An aspartate in a loop of the target, a virulence associated protein from Bacillales, marks the place where a cluster of acidic side chains meets a hydrophobic patch. The starting design, an 87-residue minibinder, laid its first helix across both. All structures and effects described here came from a structure prediction model, and real binding may differ.

Target sequence: MNIHSLKNEISQVDGWYHKLIFIVDRNEQFHTRIPLLDDYEKVNVNRVLSEGLISVPKQKYPMYIDELLEKVLKSKENIYILQHNDILFDPVLQTNPVRLLENLSKTYKLIVEWPGRYVDGRLIYAEYGHPEYFVSGDFEGKVYIK

Starting binder: MKKEKLNRIQAAFYRVLFHMNKAGDPNIRPIIDAFLDVADKENISLKEIKKFFAGLTDLINKHEAFKSLGGYIKRVEKLFAELEAEE

Structure prediction before any mutation:
């Protein structure tokens, strides 16, 4: 998907059941700004969850993740850029990152900067053997490769 | 330092601090507060942030409870190298 396709998908996102776009950096080593996205509100997911979970017992983390994110996703009308999402892959959270994002995207319009790669129709984070390793080939939403 | 570069550093630091907190160190709160003070400075330099992180790394290396944090520390070190190459 090129930049013109991304602009078109964003203009149509409100009509989708899962209002979800993944942005994947082809190189993983380089974070290039997309000027089209400058005006949308950014959410630092690492910060939101790290700060919000400080006083929460580990066993209760799955119970609070949605609530903590919804405190910053205040409007169904806004499009939110979710940045720095790698905490979602931490096994201690006991959550499926893609399922979580899909469920939120039924209500909120989300553009998610995917912290890994996209290969053969699969969203991938980390490498096999790493505790945070994650693969999904069965997900909702659109993928834009920059 | 521009806001977007500072956000990248903050994101990497929050993962380290999150895991220090989960290891149960009762002294983590002053470290979090010190980091937030550093992060709120509009014109803070990469050199100043690296100095703060070196102190944090020294603390982590002294405590057995933090041995599993090596991967997160390496992510921050790689980020510093990338930011230096951009300047």

Every change was made in the binder, on the current lead, which at first was the starting design.

## Round 1

Following Y14R, K22W, L36A and Y72H, predicted binding was greatly reduced, and the starting design remained the lead. On helix 1, Y14 had hydrogen bonded to target R47 and E51, and K22 had rested against target K58. L36 on helix 2 had grazed the target, while Y72 on helix 4 had hydrogen bonded to target E132. The variant could not be placed reliably. An arginine facing target R47 may have been repelled, but no change was tested alone.

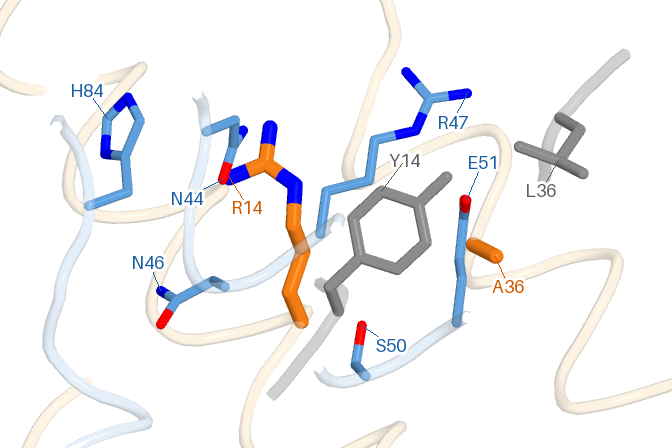
Y14R and L36A near target R47, S50 and E51, with old side chains in gray, new ones in orange and target residues in blue. These views use one predicted model apiece and draw its polar contacts as dashes; the text goes by what most predictions agree on, which may be fewer bonds.

## Round 2

In the variant carrying N7G, A11P, F18Y and R29I, modelled recognition of the target was far poorer, and the changes were dropped. No dependable complex emerged. N7 on helix 1 and R29 on helix 2 had made only glancing contacts, but the backbone of A11 had hydrogen bonded to target N46, and F18 had sat among target L53, Y61, I87 and V92. Glycine and proline could have destabilized helix 1, and a tyrosine hydroxyl may have suited that greasy patch poorly.

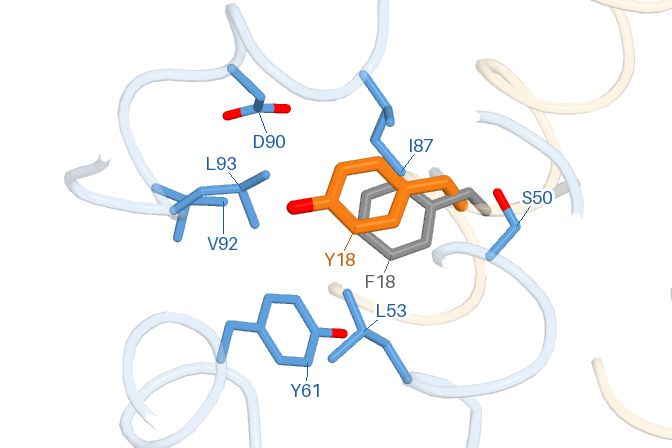
F18Y among target L53, Y61, I87 and V92.

## Round 3

A11Q, K22V, D40S and G71N together appeared to boost predicted binding, and this variant became the lead. Q11 hydrogen bonded to target N46 through its side chain, where alanine had used its backbone, and stayed against target H84. V22 gave up lysine's contact with target K58 and settled on target Y61 and V92, plausibly extending the hydrophobic contact beside binder F18. Positions 40 (helix 2) and 71 (helix 4) had no lasting contact before or after. The gain could not be assigned to one change.

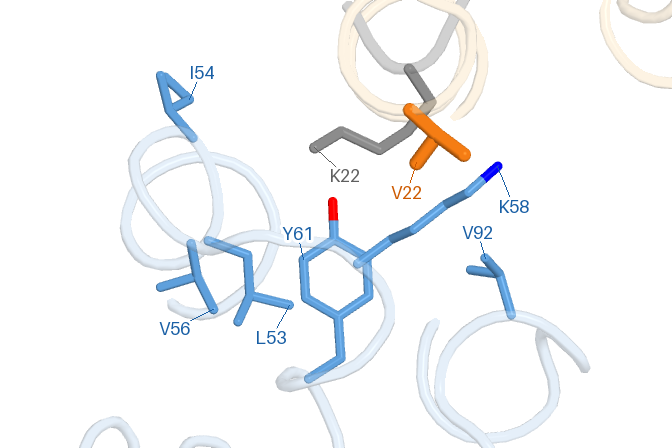
K22V beside target K58, Y61 and V92.

## Round 4

Against the target, Q10I and L36I made for a better predicted binder, and both were carried forward. Position 10 on helix 1 stayed clear of the target, whereas I36 now leaned on target R47, which leucine had not steadily reached. Elsewhere, binder R29 gained a salt bridge to target E51 and binder R75 lost one to target E132. A slightly different seating of the helices may explain the gain.

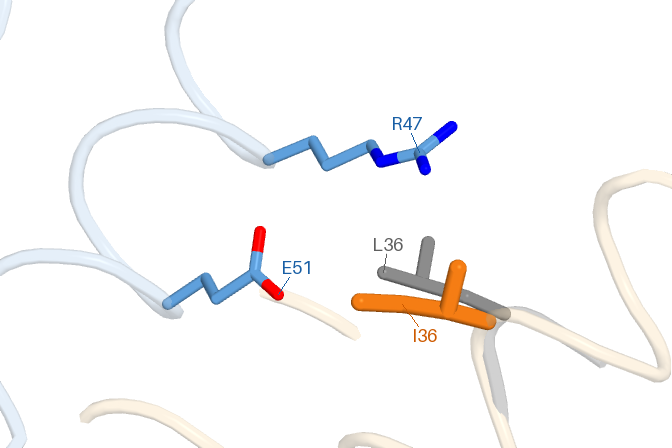
L36I near target R47 and E51, with the old binder laid onto the new pose.

## Round 5

The R15L and H19E variant was predicted to bind far less avidly than the current lead and was discarded. On helix 1, R15 had formed salt bridges with target D86, D90 and E132, and H19 had hydrogen bonded to target D90. The model found no convincing arrangement for the variant. Removing a positive charge and adding a negative one probably left the binder mismatched to the acidic cluster.

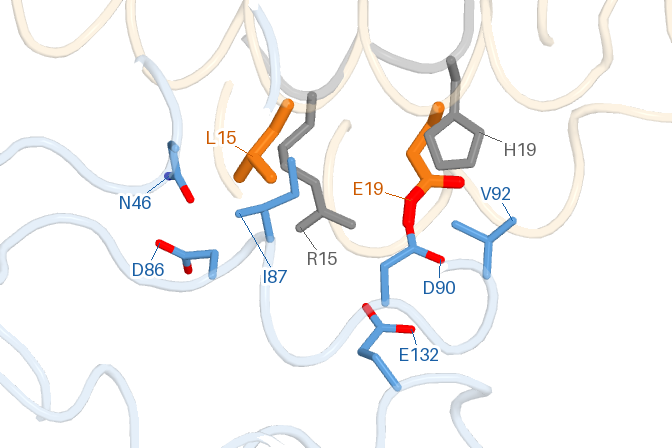
R15L and H19E facing target D86, D90 and E132.

## Round 6

In this binder, I36V did not appreciably alter predicted binding, so the lead kept isoleucine. Valine, one carbon shorter, only brushed target R47 and E51. Binder I32 lost contact with target S50 and E51, and the salt bridge from binder R29 to target E51 disappeared. These helix 2 contacts seemed to be dispensable here.

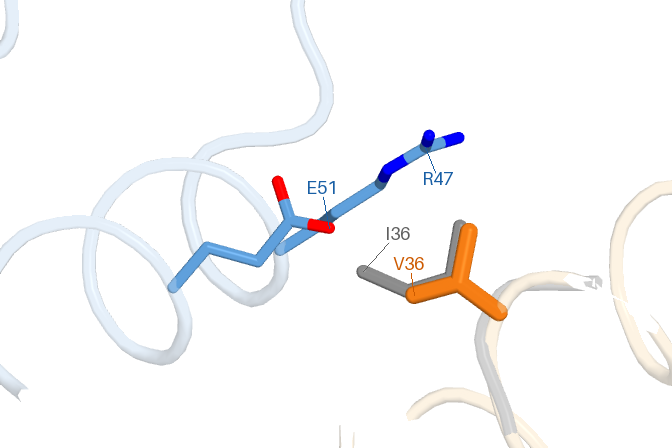
I36V next to target R47 and E51.

## Round 7

Following N7M, computed binding was essentially unaltered, and the change was not kept. Asparagine had no consistent partner, while the longer methionine reached target H84. Binder I32 meanwhile lost touch with target E51. Extra contact at this edge of the site apparently brought no net benefit.

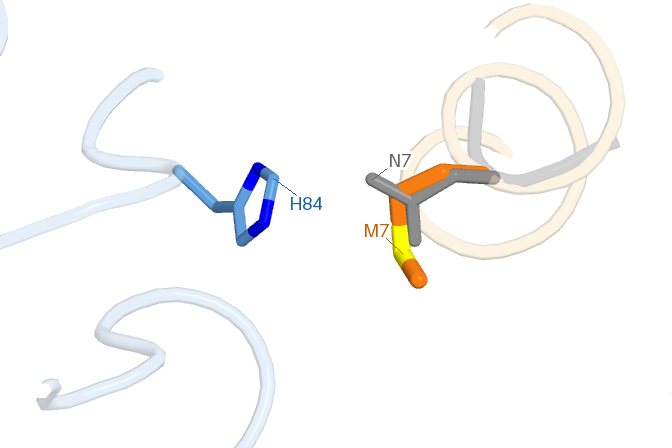
N7M alongside target H84.

## Round 8

In the N21R, R29K, S40D and H63N variant, predicted recognition was much poorer, and the lead stood. N21 on helix 1 had hydrogen bonded to target Y61 and the backbone of target L53; arginine bonded instead to the backbone of target I54 and V56. K29 stayed on target I54 but lost the salt bridge to target E51. D40 gained a salt bridge to target R47, and loop position 63 remained out of contact.

Binder R15 also lost its bond to the backbone of target D86, and binder V22 left target Y61, suggesting that helix 1 had been nudged out of place.

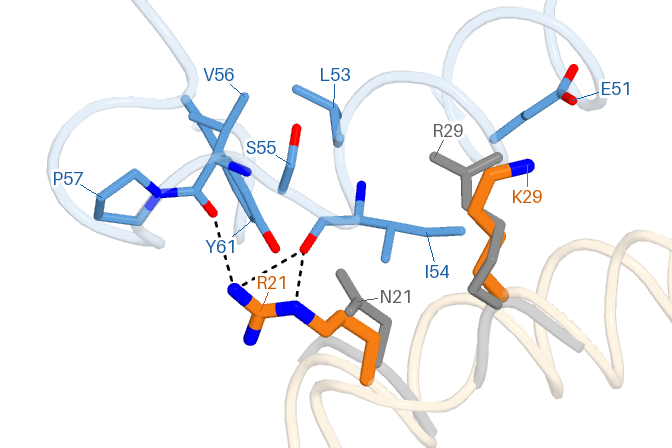
N21R and R29K around target E51, L53, I54, V56 and Y61.

## Round 9

Q11N appeared to compromise modelled binding and was rejected. Like glutamine, asparagine hydrogen bonded to target N46 and touched target H84, and it added a backbone bond to that same N46. Binder Y14 left target N46 but gained hydrogen bonds to target R47 and E51. The shorter amide may have shifted the helix, though the contacts did not clearly explain the decline.

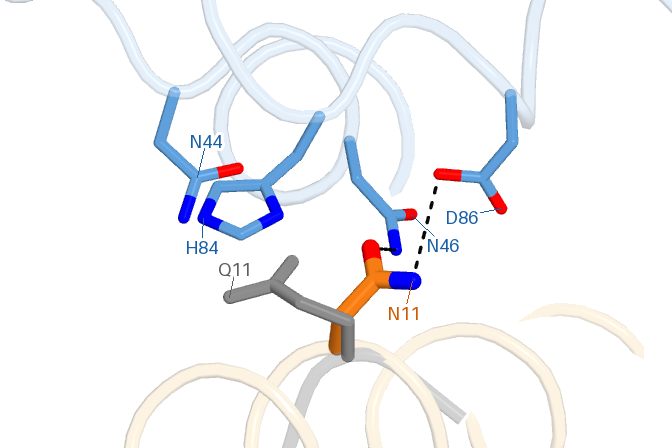
Q11N by target N46 and H84.

## Round 10

Against the target, R29K alone made for a worse predicted binder, so arginine stayed. Lysine preserved the charge and the contact with target I54, but not the salt bridge to target E51. Binder I28, I32 and M1 also lost contacts with target I54, S50 and F30, respectively. Since round 6 had lost the same salt bridge harmlessly, arginine's broad, flat end may have mattered more for seating helix 2.

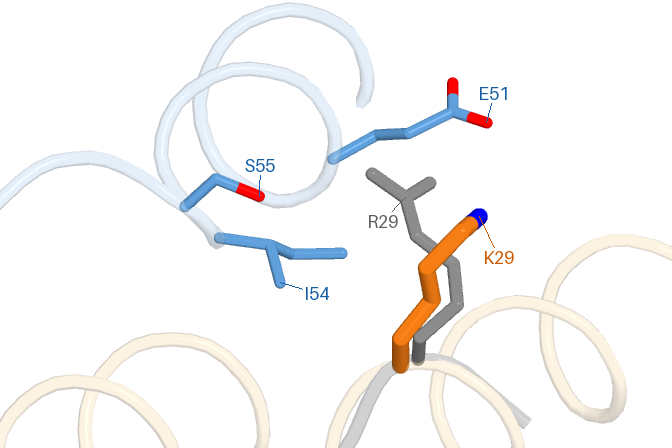
R29K near target E51 and I54.

## Round 11

The Q11S and I28V variant was predicted to bind about as well as the current lead, which was retained. Serine hydrogen bonded to target N44, used its backbone to bond to target N46, and still touched target H84. On helix 2, V28 lost isoleucine's contact with target I54. New hydrogen bonds from binder Y14 to target R47 and S50 may have offset the losses, which again included the salt bridge from binder R29.

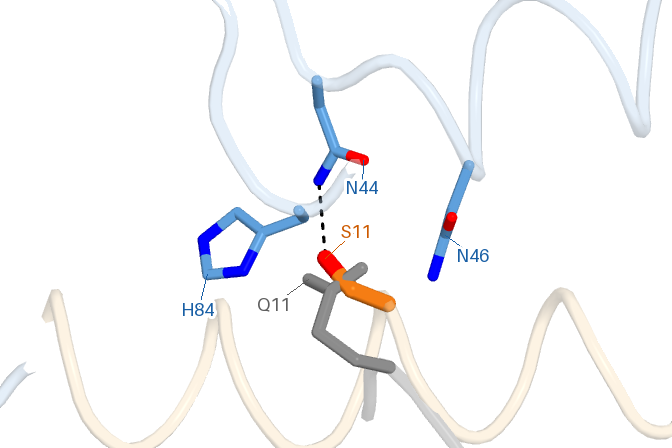
Q11S near target N44, N46 and H84.

## Round 12

In this binder, R15D sharply reduced predicted binding and was not adopted. Arginine had bridged target D86, D90 and E132 while lying against target I87. With aspartate there, the model could not settle on a complex. A short, negative side chain would lose those salt bridges and face three like charges, which is the probable reason this single change was so damaging.

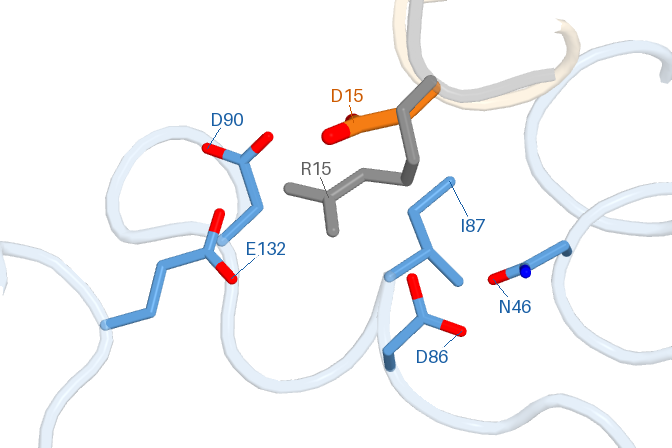
R15D facing target D86, D90 and E132, with the variant laid onto the earlier design's pose.

## Round 13

Following E4M, N7Y, V22M and D33T, expected binding was greatly reduced, and the lead was unchanged. E4, early in helix 1, had hydrogen bonded to the backbone of target H31, and N7 had been free. V22 had fitted against target Y61 and V92, while D33 on helix 2 had sat near the like charge of target E51. The variant's placement was too uncertain to interpret. Losing the E4 bond or crowding positions 7 and 22 could each have contributed.

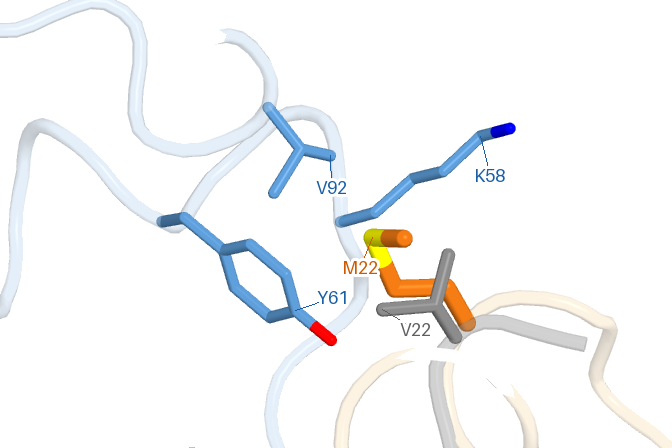
V22M near target K58, Y61 and V92.

## Round 14

In the E4K and Q11Y variant, computed recognition was far poorer, and neither change was kept. No trustworthy binding mode was found. Lysine could not accept a hydrogen bond from the backbone of target H31 as glutamate could, and tyrosine may have been too bulky for glutamine's place between target N46 and H84.

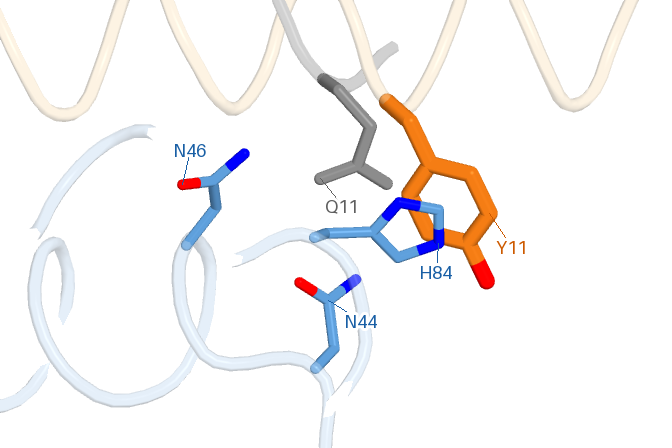
Q11Y near target N44, N46 and H84, with the variant laid onto the earlier design's pose.

## Round 15

R8K, Q11L, R15Q and R29Q appeared to compromise predicted binding severely and were set aside. The model could not dock this variant with any certainty. R8 on helix 1 had only skimmed target Q29, but leucine at 11 could not replace glutamine's hydrogen bond to target N46. The new glutamines removed the charges facing the target's acidic cluster and its E51. Losing R15 was a likely contributor, in line with rounds 5 and 12.

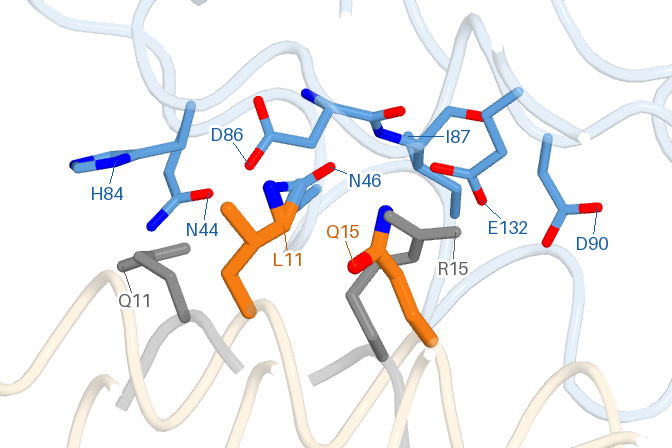
R15Q and Q11L by target N46, H84, D86, D90 and E132.

## Round 16

Against the target, R29I and S40E made for a much worse predicted binder, and the lead held. I29 still touched target I54 but could not pair with target E51, and binder I28 and I32 lost contacts. E40 formed a salt bridge with target R47, which serine had hardly reached. As in round 8, replacing R29 while adding an acid at 40 fared badly despite the new ion pair, perhaps because helix 2 shifted.

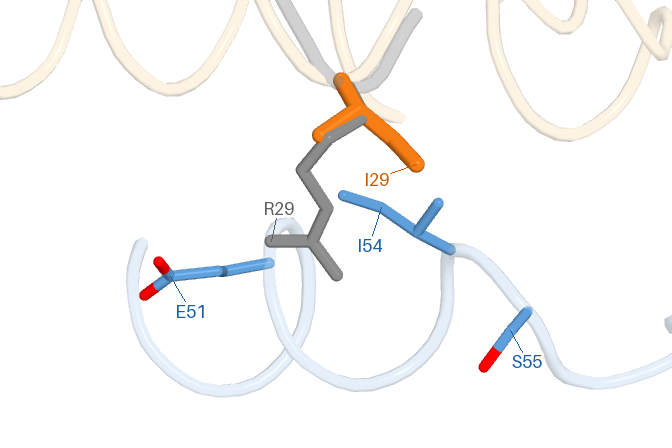
R29I beside target E51 and I54.

## Round 17

The M1L, E4D, F18W and N21Y variant was predicted to bind far less avidly than the current lead and went no further. Its position on the target was unresolved. M1, at the binder's tip, had touched target F30, and E4 had bonded to the backbone of target H31. F18 had filled the hydrophobic patch, with N21 bonded to target L53 and Y61 at its rim. Two larger aromatics may have overfilled this region.

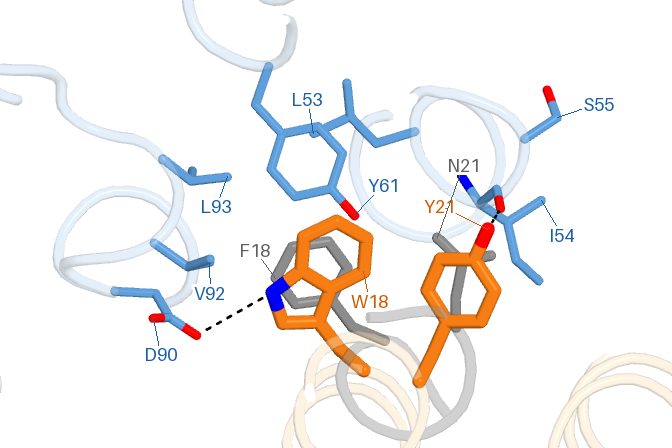
F18W and N21Y among target L53, I54, Y61, V92 and L93.

## Round 18

In this binder, D33K boosted predicted binding, and the variant took over as lead. Aspartate had been close to the like-charged target E51. Lysine formed a salt bridge with it and also lay against target I54, so turning repulsion into attraction probably drove the gain. Binder R29 gave up its own bridge to target E51 and, along with binder N21, hydrogen bonded to the backbone of target I54. Binder D37 now came near target E51.

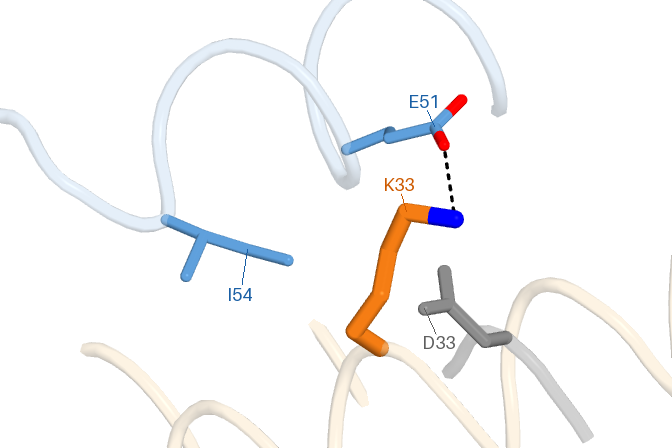
D33K against target E51 and I54.

## Round 19

Following E4S, Q11K, Y14M and Y72F, modelled binding was greatly reduced, and the changes were discarded. No reliable complex was obtained. E4 and Y72 had only light contacts in this lead, whereas Q11 had hydrogen bonded to target N46 and Y14 had lain across target N46 and R47. Losing the amide and the ring seemed the likelier cause, though neither was isolated.

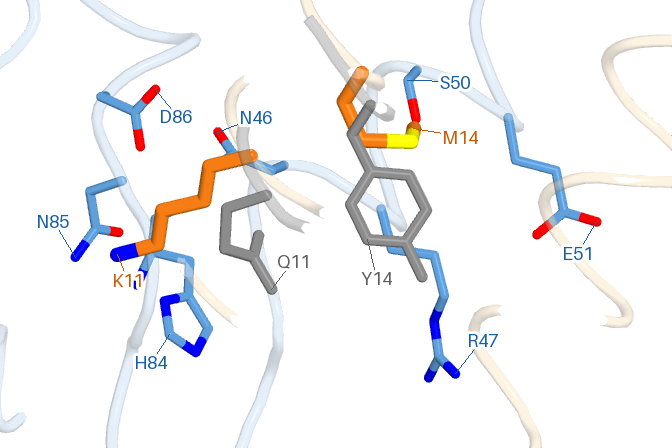
Y14M and Q11K near target N46, R47 and H84, with the variant laid onto the earlier design's pose.

## What the predictions favored

The best design was the round 18 lead, carrying Q10I, A11Q, K22V, D33K, L36I, D40S and G71N. Its interface was modelled with confidence, and it was predicted to bind far better than the starting design.

Final binder: MKKEKLNRIIQAFYRVLFHMNVAGDPNIRPIIKAFIDVASKENISLKEIKKFFAGLTDLINKHEAFKSLGNYIKRVEKLFAELEAEE

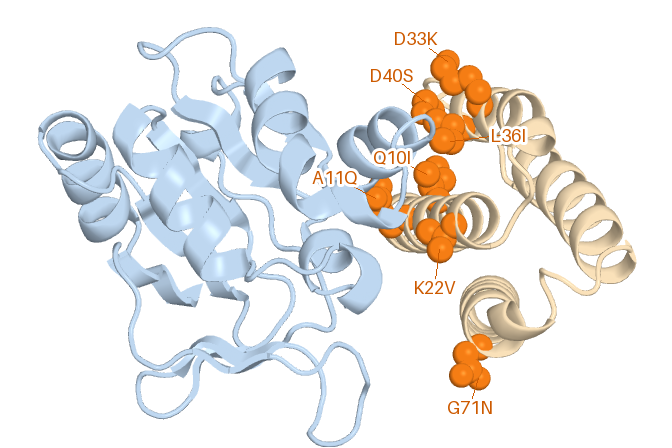
The final complex, with the target in pale blue, the binder in pale orange and side chains that differ from the start as orange spheres.

Helix 1 carried the core of the interface. The predictions favored arginine at binder position 15 against target D86, D90 and E132, with H19 bonding to D90 alongside. They favored F18 and a compact V22 on the hydrophobic patch around target Y61 and V92, N21 at its rim, and Y14 over target N46 and R47, although these positions were only changed together with others. At position 11, glutamine did better than asparagine, and serine was tolerated in combination with I28V.

On helix 2, the predictions favored lysine at 33 facing target E51, arginine at 29 over target I54, and either isoleucine or valine at 36. They disfavored acids at 15 and 33 most directly. Variants with larger aromatics at 11, 18, 21 or 22, or with proline in helix 1, also fared poorly, though always with other changes present. Added contacts at the margins, from position 7 to target H84 or position 40 to target R47, came with no predicted gain.